Client: What stands out on this target is its only tryptophan, a broad aromatic side chain in a strand of the binding site. The target is a ubiquitin-like domain-containing protein from dodder (Cuscuta sect. Cleistogrammica), and the starting binder is a nanobody. Residue numbers simply run along each chain.

Target sequence: MMMMMMMVAVEILTGRWFNVLLGDGATVLDLKKEICVQDKQLPRDRLVLVMDGGGEEQCLMSDDGALLADYGVGDGSHVYLFFTLPPSATSHC
Starting binder: QVQLVESGGGLVQAGGSLRLSCAASGSISSKAIPGWYRQAPGKERELVAAILTRRLTQYADSVKGRFTISRDNAKNTVYLQMNSLKPEDTAVYYCNFHPLRRTPYSSDEGNYWGKGTPVTVSS

Consultant: That tryptophan is Trp17. Around it the site mixes greasy residues, such as Leu13 and Phe82, with an acidic loop holding Asp52, Glu56 and Glu57. Everything I say here, structures and outcomes alike, is computed; nothing has been measured.

Client: The first design has two mutations, serine 30 to threonine and glutamine 58 to valine. The binder's Ser30 hydrogen-bonds the backbone of the target's Glu56. Its Gln58 lies against Ile12, Leu13, Phe82 and Phe83, and its side chain also bonds the backbones of Leu13 and Leu81. Would the binder bind better or worse after these changes?

Consultant: Better, by prediction, so this becomes the incumbent. Thr30 keeps the bond to Glu56, while Val58 touches only Phe82. The pose shifts, and the binder's Thr53 gains a backbone bond to Gln58 of the target. Valine may suit greasy Phe82, but the contacts don't fully explain the gain.

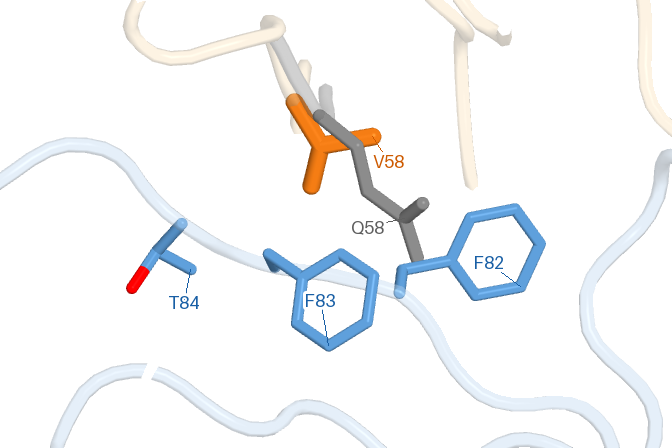
Glutamine 58 to valine near target residues Phe82, Phe83 and Thr84, with the old binder laid onto the new pose; the old side chain is gray, the new one orange and the target's residues blue. Throughout, dashed lines are the polar contacts of just the one model drawn; some don't hold up in repeat predictions, and the text doesn't count them.

Client: Next come lysine 31 to phenylalanine, alanine 32 to threonine and isoleucine 51 to phenylalanine. Lys31 forms a salt bridge with Asp52 and lies along Glu56 and Glu57; Ala32 and Ile51 only graze the target's Gln58. Could this trio weaken the interaction with the target?

Consultant: Yes, it likely weakens it, and by a large margin. The incumbent stays. The model finds no trustworthy placement for the new side chains. Phenylalanine has no charge to offer the acidic loop, which may be part of the reason.

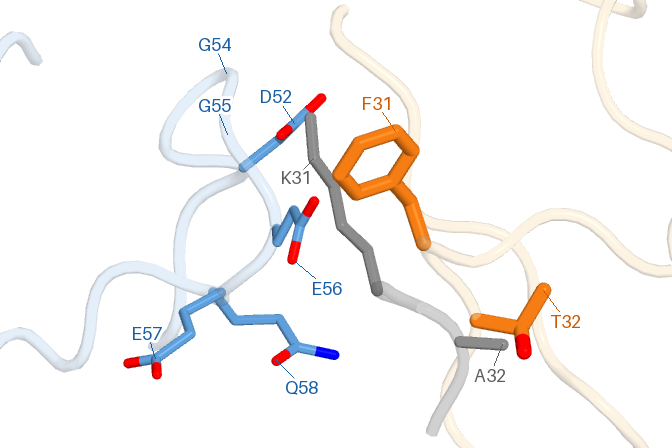
Lysine 31 to phenylalanine and alanine 32 to threonine, with target residues Asp52, Gly54, Gly55, Glu56, Glu57 and Gln58.

Client: Rate this design: isoleucine 33 to tyrosine, leucine 52 to threonine and tyrosine 59 to asparagine. Ile33 rests on Leu13, Gln58 and Phe82, Leu52 on Val50 and Phe82, and Tyr59 on Leu85. Helps, hurts, or neutral?

Consultant: Hurts, badly, according to the prediction, so the incumbent is unchanged. None of the three gets a reliable placement. All the replacements are more polar than isoleucine or leucine, which may suit this greasy patch poorly, though the three effects can't be separated.

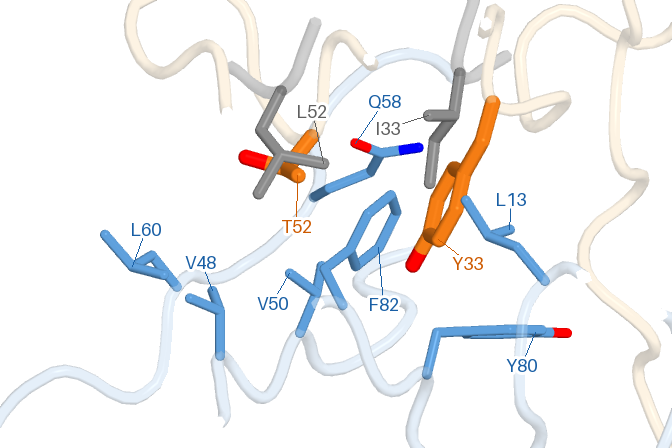
Isoleucine 33 to tyrosine and leucine 52 to threonine, with target residues Leu13, Val48, Val50, Gln58, Leu60, Tyr80 and Phe82.

Client: Now isoleucine 33 to asparagine with threonine 53 to valine. Ile33 has the same neighbors as before. Thr53 hydrogen-bonds Glu57 through its side chain and Gln58 through its backbone. I'm curious whether this design is predicted to hold the target more firmly than the incumbent does.

Consultant: No, less firmly, the model suggests. The incumbent holds. The new contacts can't be read with any certainty. Asparagine is polar where isoleucine was greasy, and valine can't make a side-chain hydrogen bond to Glu57; either could matter.

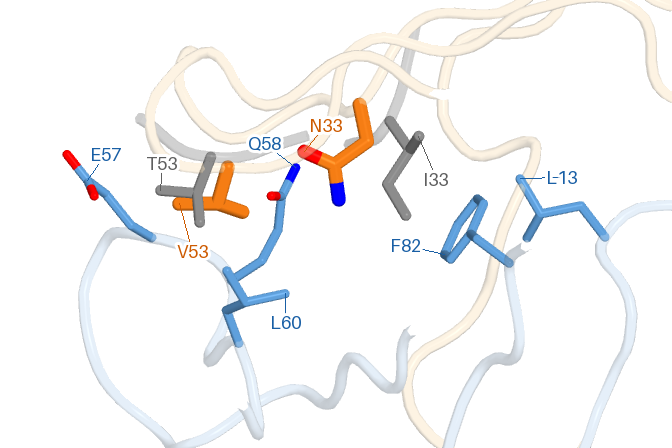
Threonine 53 to valine and isoleucine 33 to asparagine, laid onto the earlier design's pose, with target residues Leu13, Glu57, Gln58, Leu60 and Phe82.

Client: Alanine 32 to tyrosine, threonine 53 to lysine and threonine 103 to asparagine come together. Ala32 just reaches Gln58, Thr53 holds Glu57 and Gln58 as before, and Thr103 bonds His78 through its backbone. Would they strengthen how the binder grips the target?

Consultant: No, the predicted grip is far weaker, and the incumbent remains. The new pose is too uncertain to show why. One possibility is size: tyrosine is much bulkier than alanine.

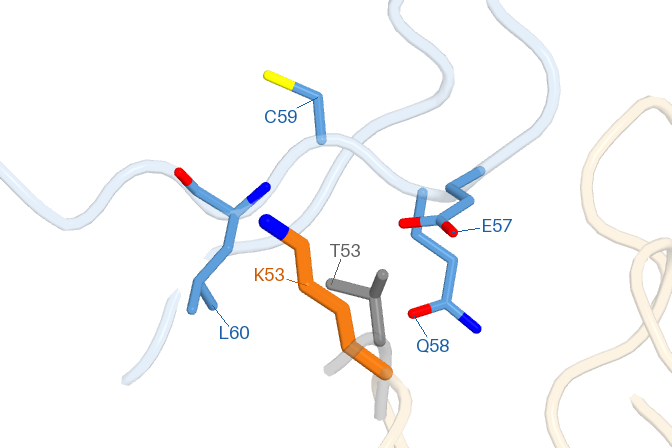
Threonine 53 to lysine, laid onto the earlier design's pose, with target residues Glu57, Gln58, Cys59 and Leu60.

Client: Evaluate threonine 30 to serine, valine 58 to glycine and leucine 100 to phenylalanine against the incumbent. Thr30 bonds the backbone of Glu56, Val58 meets Phe82, and Leu100 touches Asp52, Gln58 and Tyr80.

Consultant: It probably underperforms the incumbent, which stays in place. No dependable contacts emerge. Glycine has no side chain to lay against Phe82, a plausible part of the loss.

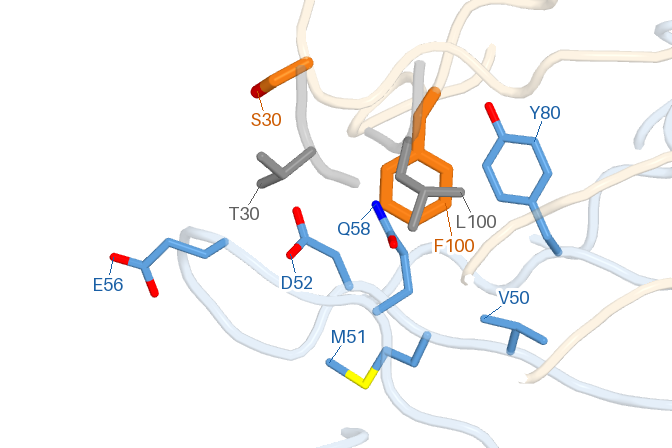
Leucine 100 to phenylalanine and threonine 30 to serine, with target residues Val50, Met51, Asp52, Glu56, Gln58 and Tyr80.

Client: This design changes leucine 100 to methionine, threonine 103 to tyrosine and proline 104 to tyrosine. Leu100 and Thr103 have the contacts already described; Pro104 sits against Ala9, Trp17 and His78. Does the binder bind better or worse?

Consultant: Better, by prediction, and it becomes the incumbent. Met100 meets Val50, Met51, Gln58 and Tyr80. Tyr103 covers Gly76, while Tyr104 reaches Met7, Ala9, Gly76 and His78 and pairs backbone to backbone with Gly76. Tyr105 now touches Gly76 too, though Arg102 loses its salt bridge with Asp52. The large aromatic rings probably cover more of the target.

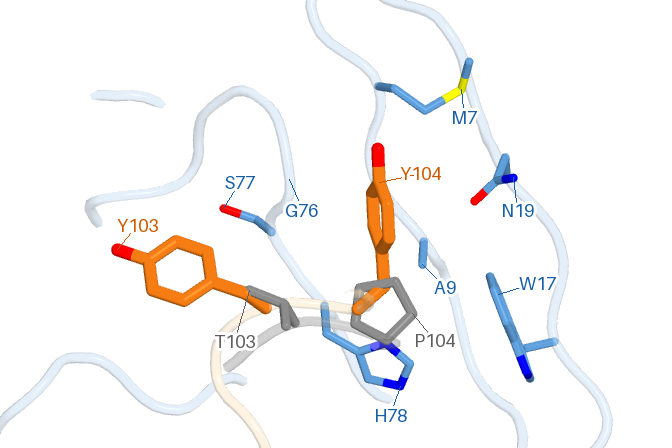
Proline 104 to tyrosine and threonine 103 to tyrosine, with target residues Met7, Ala9, Trp17, Asn19, Gly76, Ser77 and His78.

Client: Take isoleucine 33 to glutamate plus tyrosine 104 to arginine. Ile33 now lies on Gln58 and Phe82, and Tyr104 has the contacts you just listed. Could this weaken the interaction?

Consultant: Yes, it likely weakens it severely, so the incumbent stays. The model can't place either side chain convincingly. Both mutations put a charge beside greasy residues, which probably costs binding.

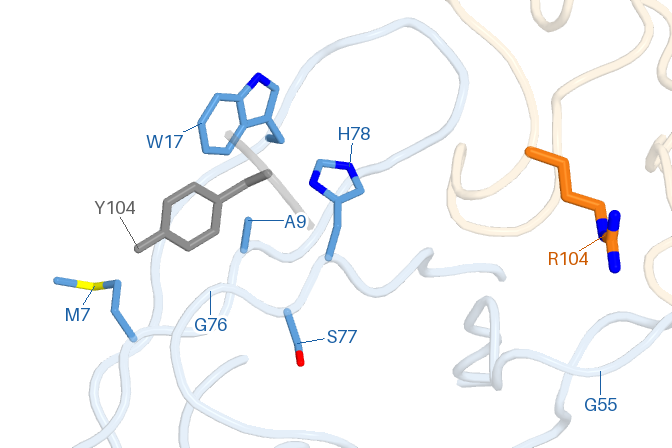
Tyrosine 104 to arginine, laid onto the earlier design's pose, with target residues Met7, Ala9, Trp17, Gly55, Gly76, Ser77 and His78.

Client: Rate alanine 32 to valine, arginine 101 to glycine and tyrosine 105 to arginine. Ala32 bonds Gln58 through its backbone, Arg101 lies on His78 with a backbone bond to Tyr80, and Tyr105 covers Gly76.

Consultant: Hurts, with a large predicted loss. The incumbent is kept. The resulting interface is unclear, but glycine gives up the whole arginine side chain that covered His78, and that may contribute.

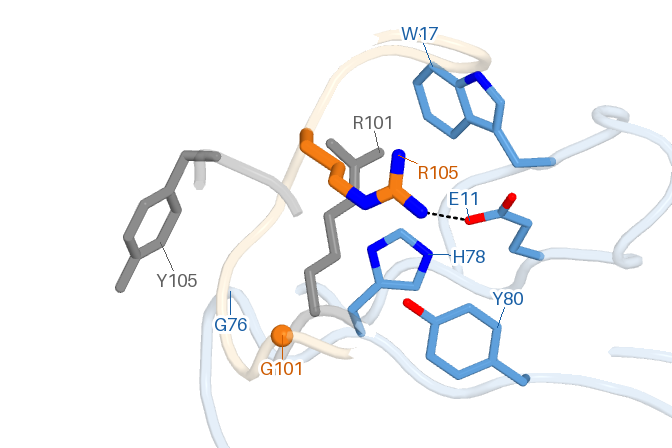
Arginine 101 to glycine and tyrosine 105 to arginine, with target residues Glu11, Trp17, Gly76, His78 and Tyr80.

Client: Arginine 54 to asparagine comes with tyrosine 103 to asparagine. Arg54 makes only slight contact with Leu60 and Ser62, and Tyr103 rests on Gly76. Is this pair predicted to grip the target more firmly than the incumbent does?

Consultant: No, less firmly, by prediction, and the incumbent stands. Asn54 has no lasting contact, and Asn103 only brushes Gly76 and His78. Nearby, Tyr104 loses Met7 and His78, and Tyr105 loses Gly76. Tyr37 gains Leu13 and Thr14, and Arg102 gains a bond to the backbone of Asp52. Asparagine is smaller than tyrosine and has no ring, so it probably covers less.

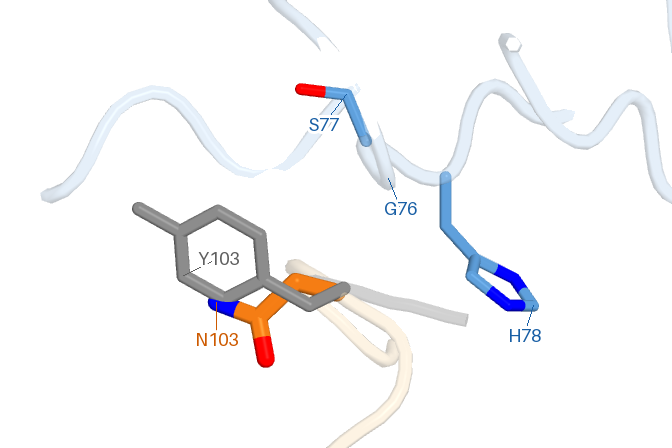
Tyrosine 103 to asparagine, with target residues Gly76, Ser77 and His78.

Client: Would leucine 52 to arginine, tyrosine 59 to aspartate and arginine 101 to phenylalanine strengthen the grip? Leu52 touches Phe82, Tyr59 has no steady contact, and Arg101 still meets His78 and Tyr80.

Consultant: No, the model expects a much weaker grip. The incumbent carries on. The new contacts are unresolved; a charged arginine beside Phe82 is one likely problem.

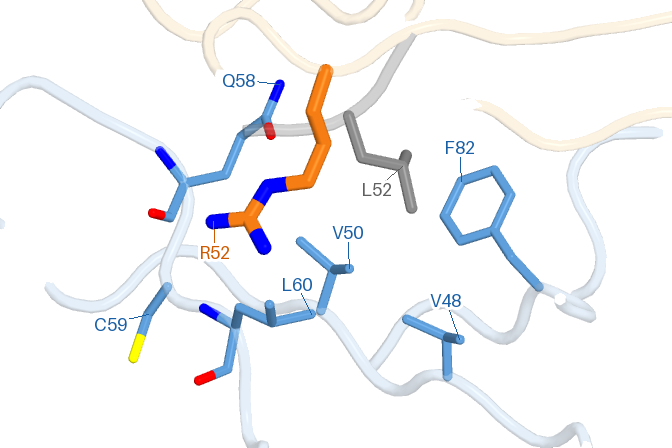
Leucine 52 to arginine, laid onto the earlier design's pose, with target residues Val48, Val50, Gln58, Cys59, Leu60 and Phe82.

Client: How do valine 58 to proline and arginine 101 to asparagine compare with the incumbent? Val58 sits on Phe82, and Arg101 is as before.

Consultant: The pair probably underperforms it by a wide margin, so the incumbent is retained. No clear pose supports a detailed account. Proline is rigid and may disturb the backbone there, while asparagine is shorter than arginine and uncharged.

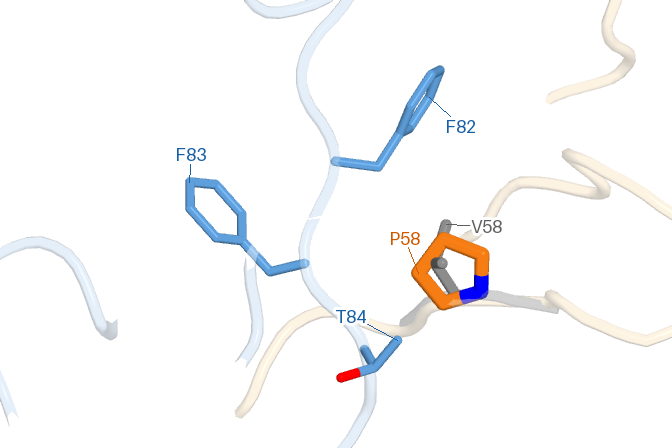
Valine 58 to proline, laid onto the earlier design's pose, with target residues Phe82, Phe83 and Thr84.

Client: Better or worse after isoleucine 33 to glutamine, methionine 100 to tyrosine and tyrosine 105 to lysine? Ile33 touches Gln58 and Phe82, Met100 touches Val50, Met51, Gln58 and Tyr80, and Tyr105 touches Gly76.

Consultant: Much worse, by prediction, and the incumbent stays. The new side chains have no firm placement. Polar glutamine is probably a poor stand-in for isoleucine beside Phe82, but the other two mutations may share the blame.

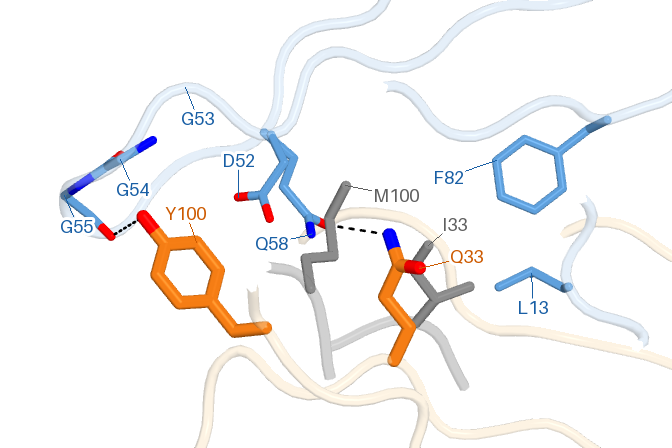
Methionine 100 to tyrosine and isoleucine 33 to glutamine, with target residues Leu13, Asp52, Gly53, Gly54, Gly55, Gln58 and Phe82.

Client: Could threonine 30 to serine and leucine 52 to alanine weaken the interaction? Thr30 bonds the backbone of Glu56, and Leu52 touches Phe82.

Consultant: Unlikely; the prediction is that they strengthen it, and this is the new incumbent. Ser30 keeps its bond and Ala52 still meets Phe82. Tyr37 gains Leu13, Thr53 gains Val50 but loses its backbone bond to Gln58, and Arg54 gains Glu57. Alanine is smaller yet still greasy, which may let neighboring residues settle better.

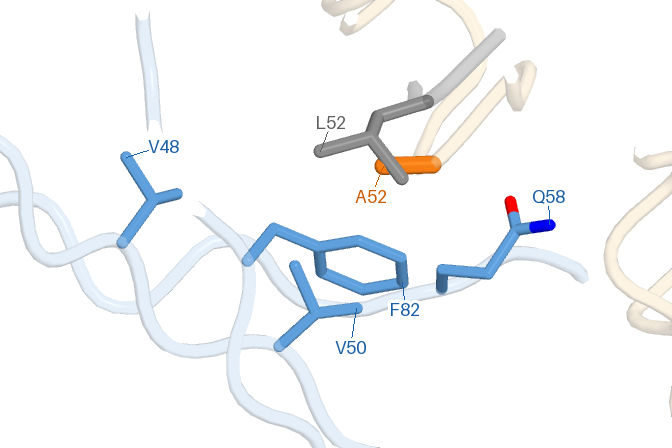
Leucine 52 to alanine, with target residues Val48, Val50, Gln58 and Phe82.

Client: Rate threonine 53 to phenylalanine with leucine 56 to histidine. Thr53 touches Val50, and Leu56 touches Val48.

Consultant: Hurts, strongly, in the model. The incumbent stays. Phe53 reaches Gln58 and Leu60, but His56 has only a glancing contact with Thr84. Arg54 loses its salt bridge with Glu57, and Arg101 loses His78. Histidine is more polar than leucine, so it may suit Val48 less well.

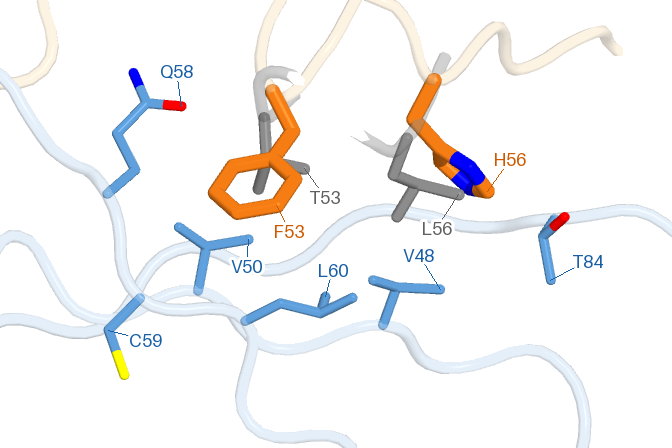
Threonine 53 to phenylalanine and leucine 56 to histidine, with target residues Val48, Val50, Gln58, Cys59, Leu60 and Thr84.

Client: Threonine 57 to valine is paired with histidine 98 to lysine. Thr57 has no steady contact, while His98 hydrogen-bonds Glu11 and lies on Leu13 and Tyr80. Is the result predicted to hold the target more firmly than the incumbent does?

Consultant: Yes, more firmly, by prediction, and it becomes the incumbent. Val57 pairs backbone to backbone with Phe83 and covers Leu85. Lys98 keeps only Leu13. Lys31 gains Gln58, Ile33 gains Tyr80 and Leu47 gains Leu13, while Tyr37, Thr53 and Arg54 each lose a contact. Greasy valine probably suits Leu85; the contacts don't show what lysine adds.

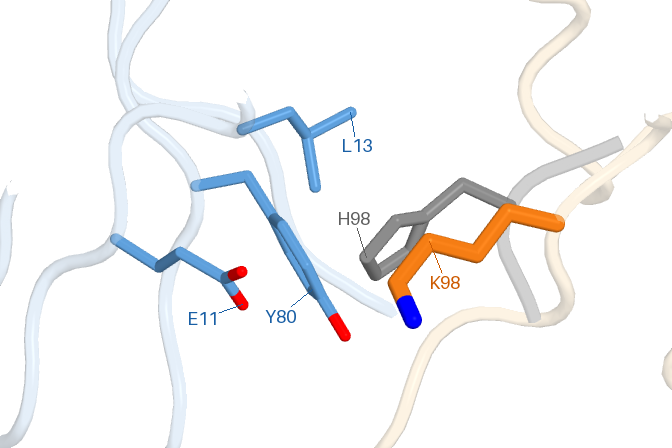
Histidine 98 to lysine, with target residues Glu11, Leu13 and Tyr80.

Client: Which design finishes best?

Consultant: That last one. It is predicted to bind far better than the starting binder.

Final binder: QVQLVESGGGLVQAGGSLRLSCAASGSISSKAIPGWYRQAPGKERELVAAIATRRLVVYADSVKGRFTISRDNAKNTVYLQMNSLKPEDTAVYYCNFKPMRRYYYSSDEGNYWGKGTPVTVSS

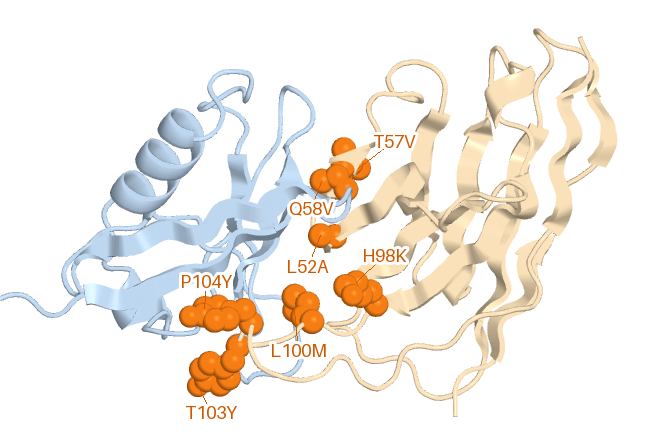
The whole final complex, with the target pale blue, the binder pale orange and the side chains that differ from the start shown as orange spheres.

Client: So what does this target want from a binder?

Consultant: The predictions favor three things. First, a positive charge at Lys31 facing Asp52, Glu56 and Glu57, with Ser30 or Thr30 beside it bonding the backbone of Glu56. Second, a greasy center: isoleucine at 33, alanine or leucine at 52, leucine at 56 and valine at 57 and 58, set against Leu13, Val48, Phe82 and Leu85. Third, tyrosines at 103, 104 and 105 covering Gly76, with Tyr104 also reaching Met7, Ala9 and His78. Methionine at 100 and arginines at 101 and 102 complete the surface around Asp52, His78 and Tyr80.

As for what to avoid, every polar or charged replacement tried at 33 came in a losing design, as did every larger residue at 32, every replacement of Thr53 or Arg101 and both aromatic residues at 100. Charge at 52, 104 or 105 and glycine or proline at 58 fared no better. These mutations always came in groups, so each is a reasonable suspicion, not an isolated effect.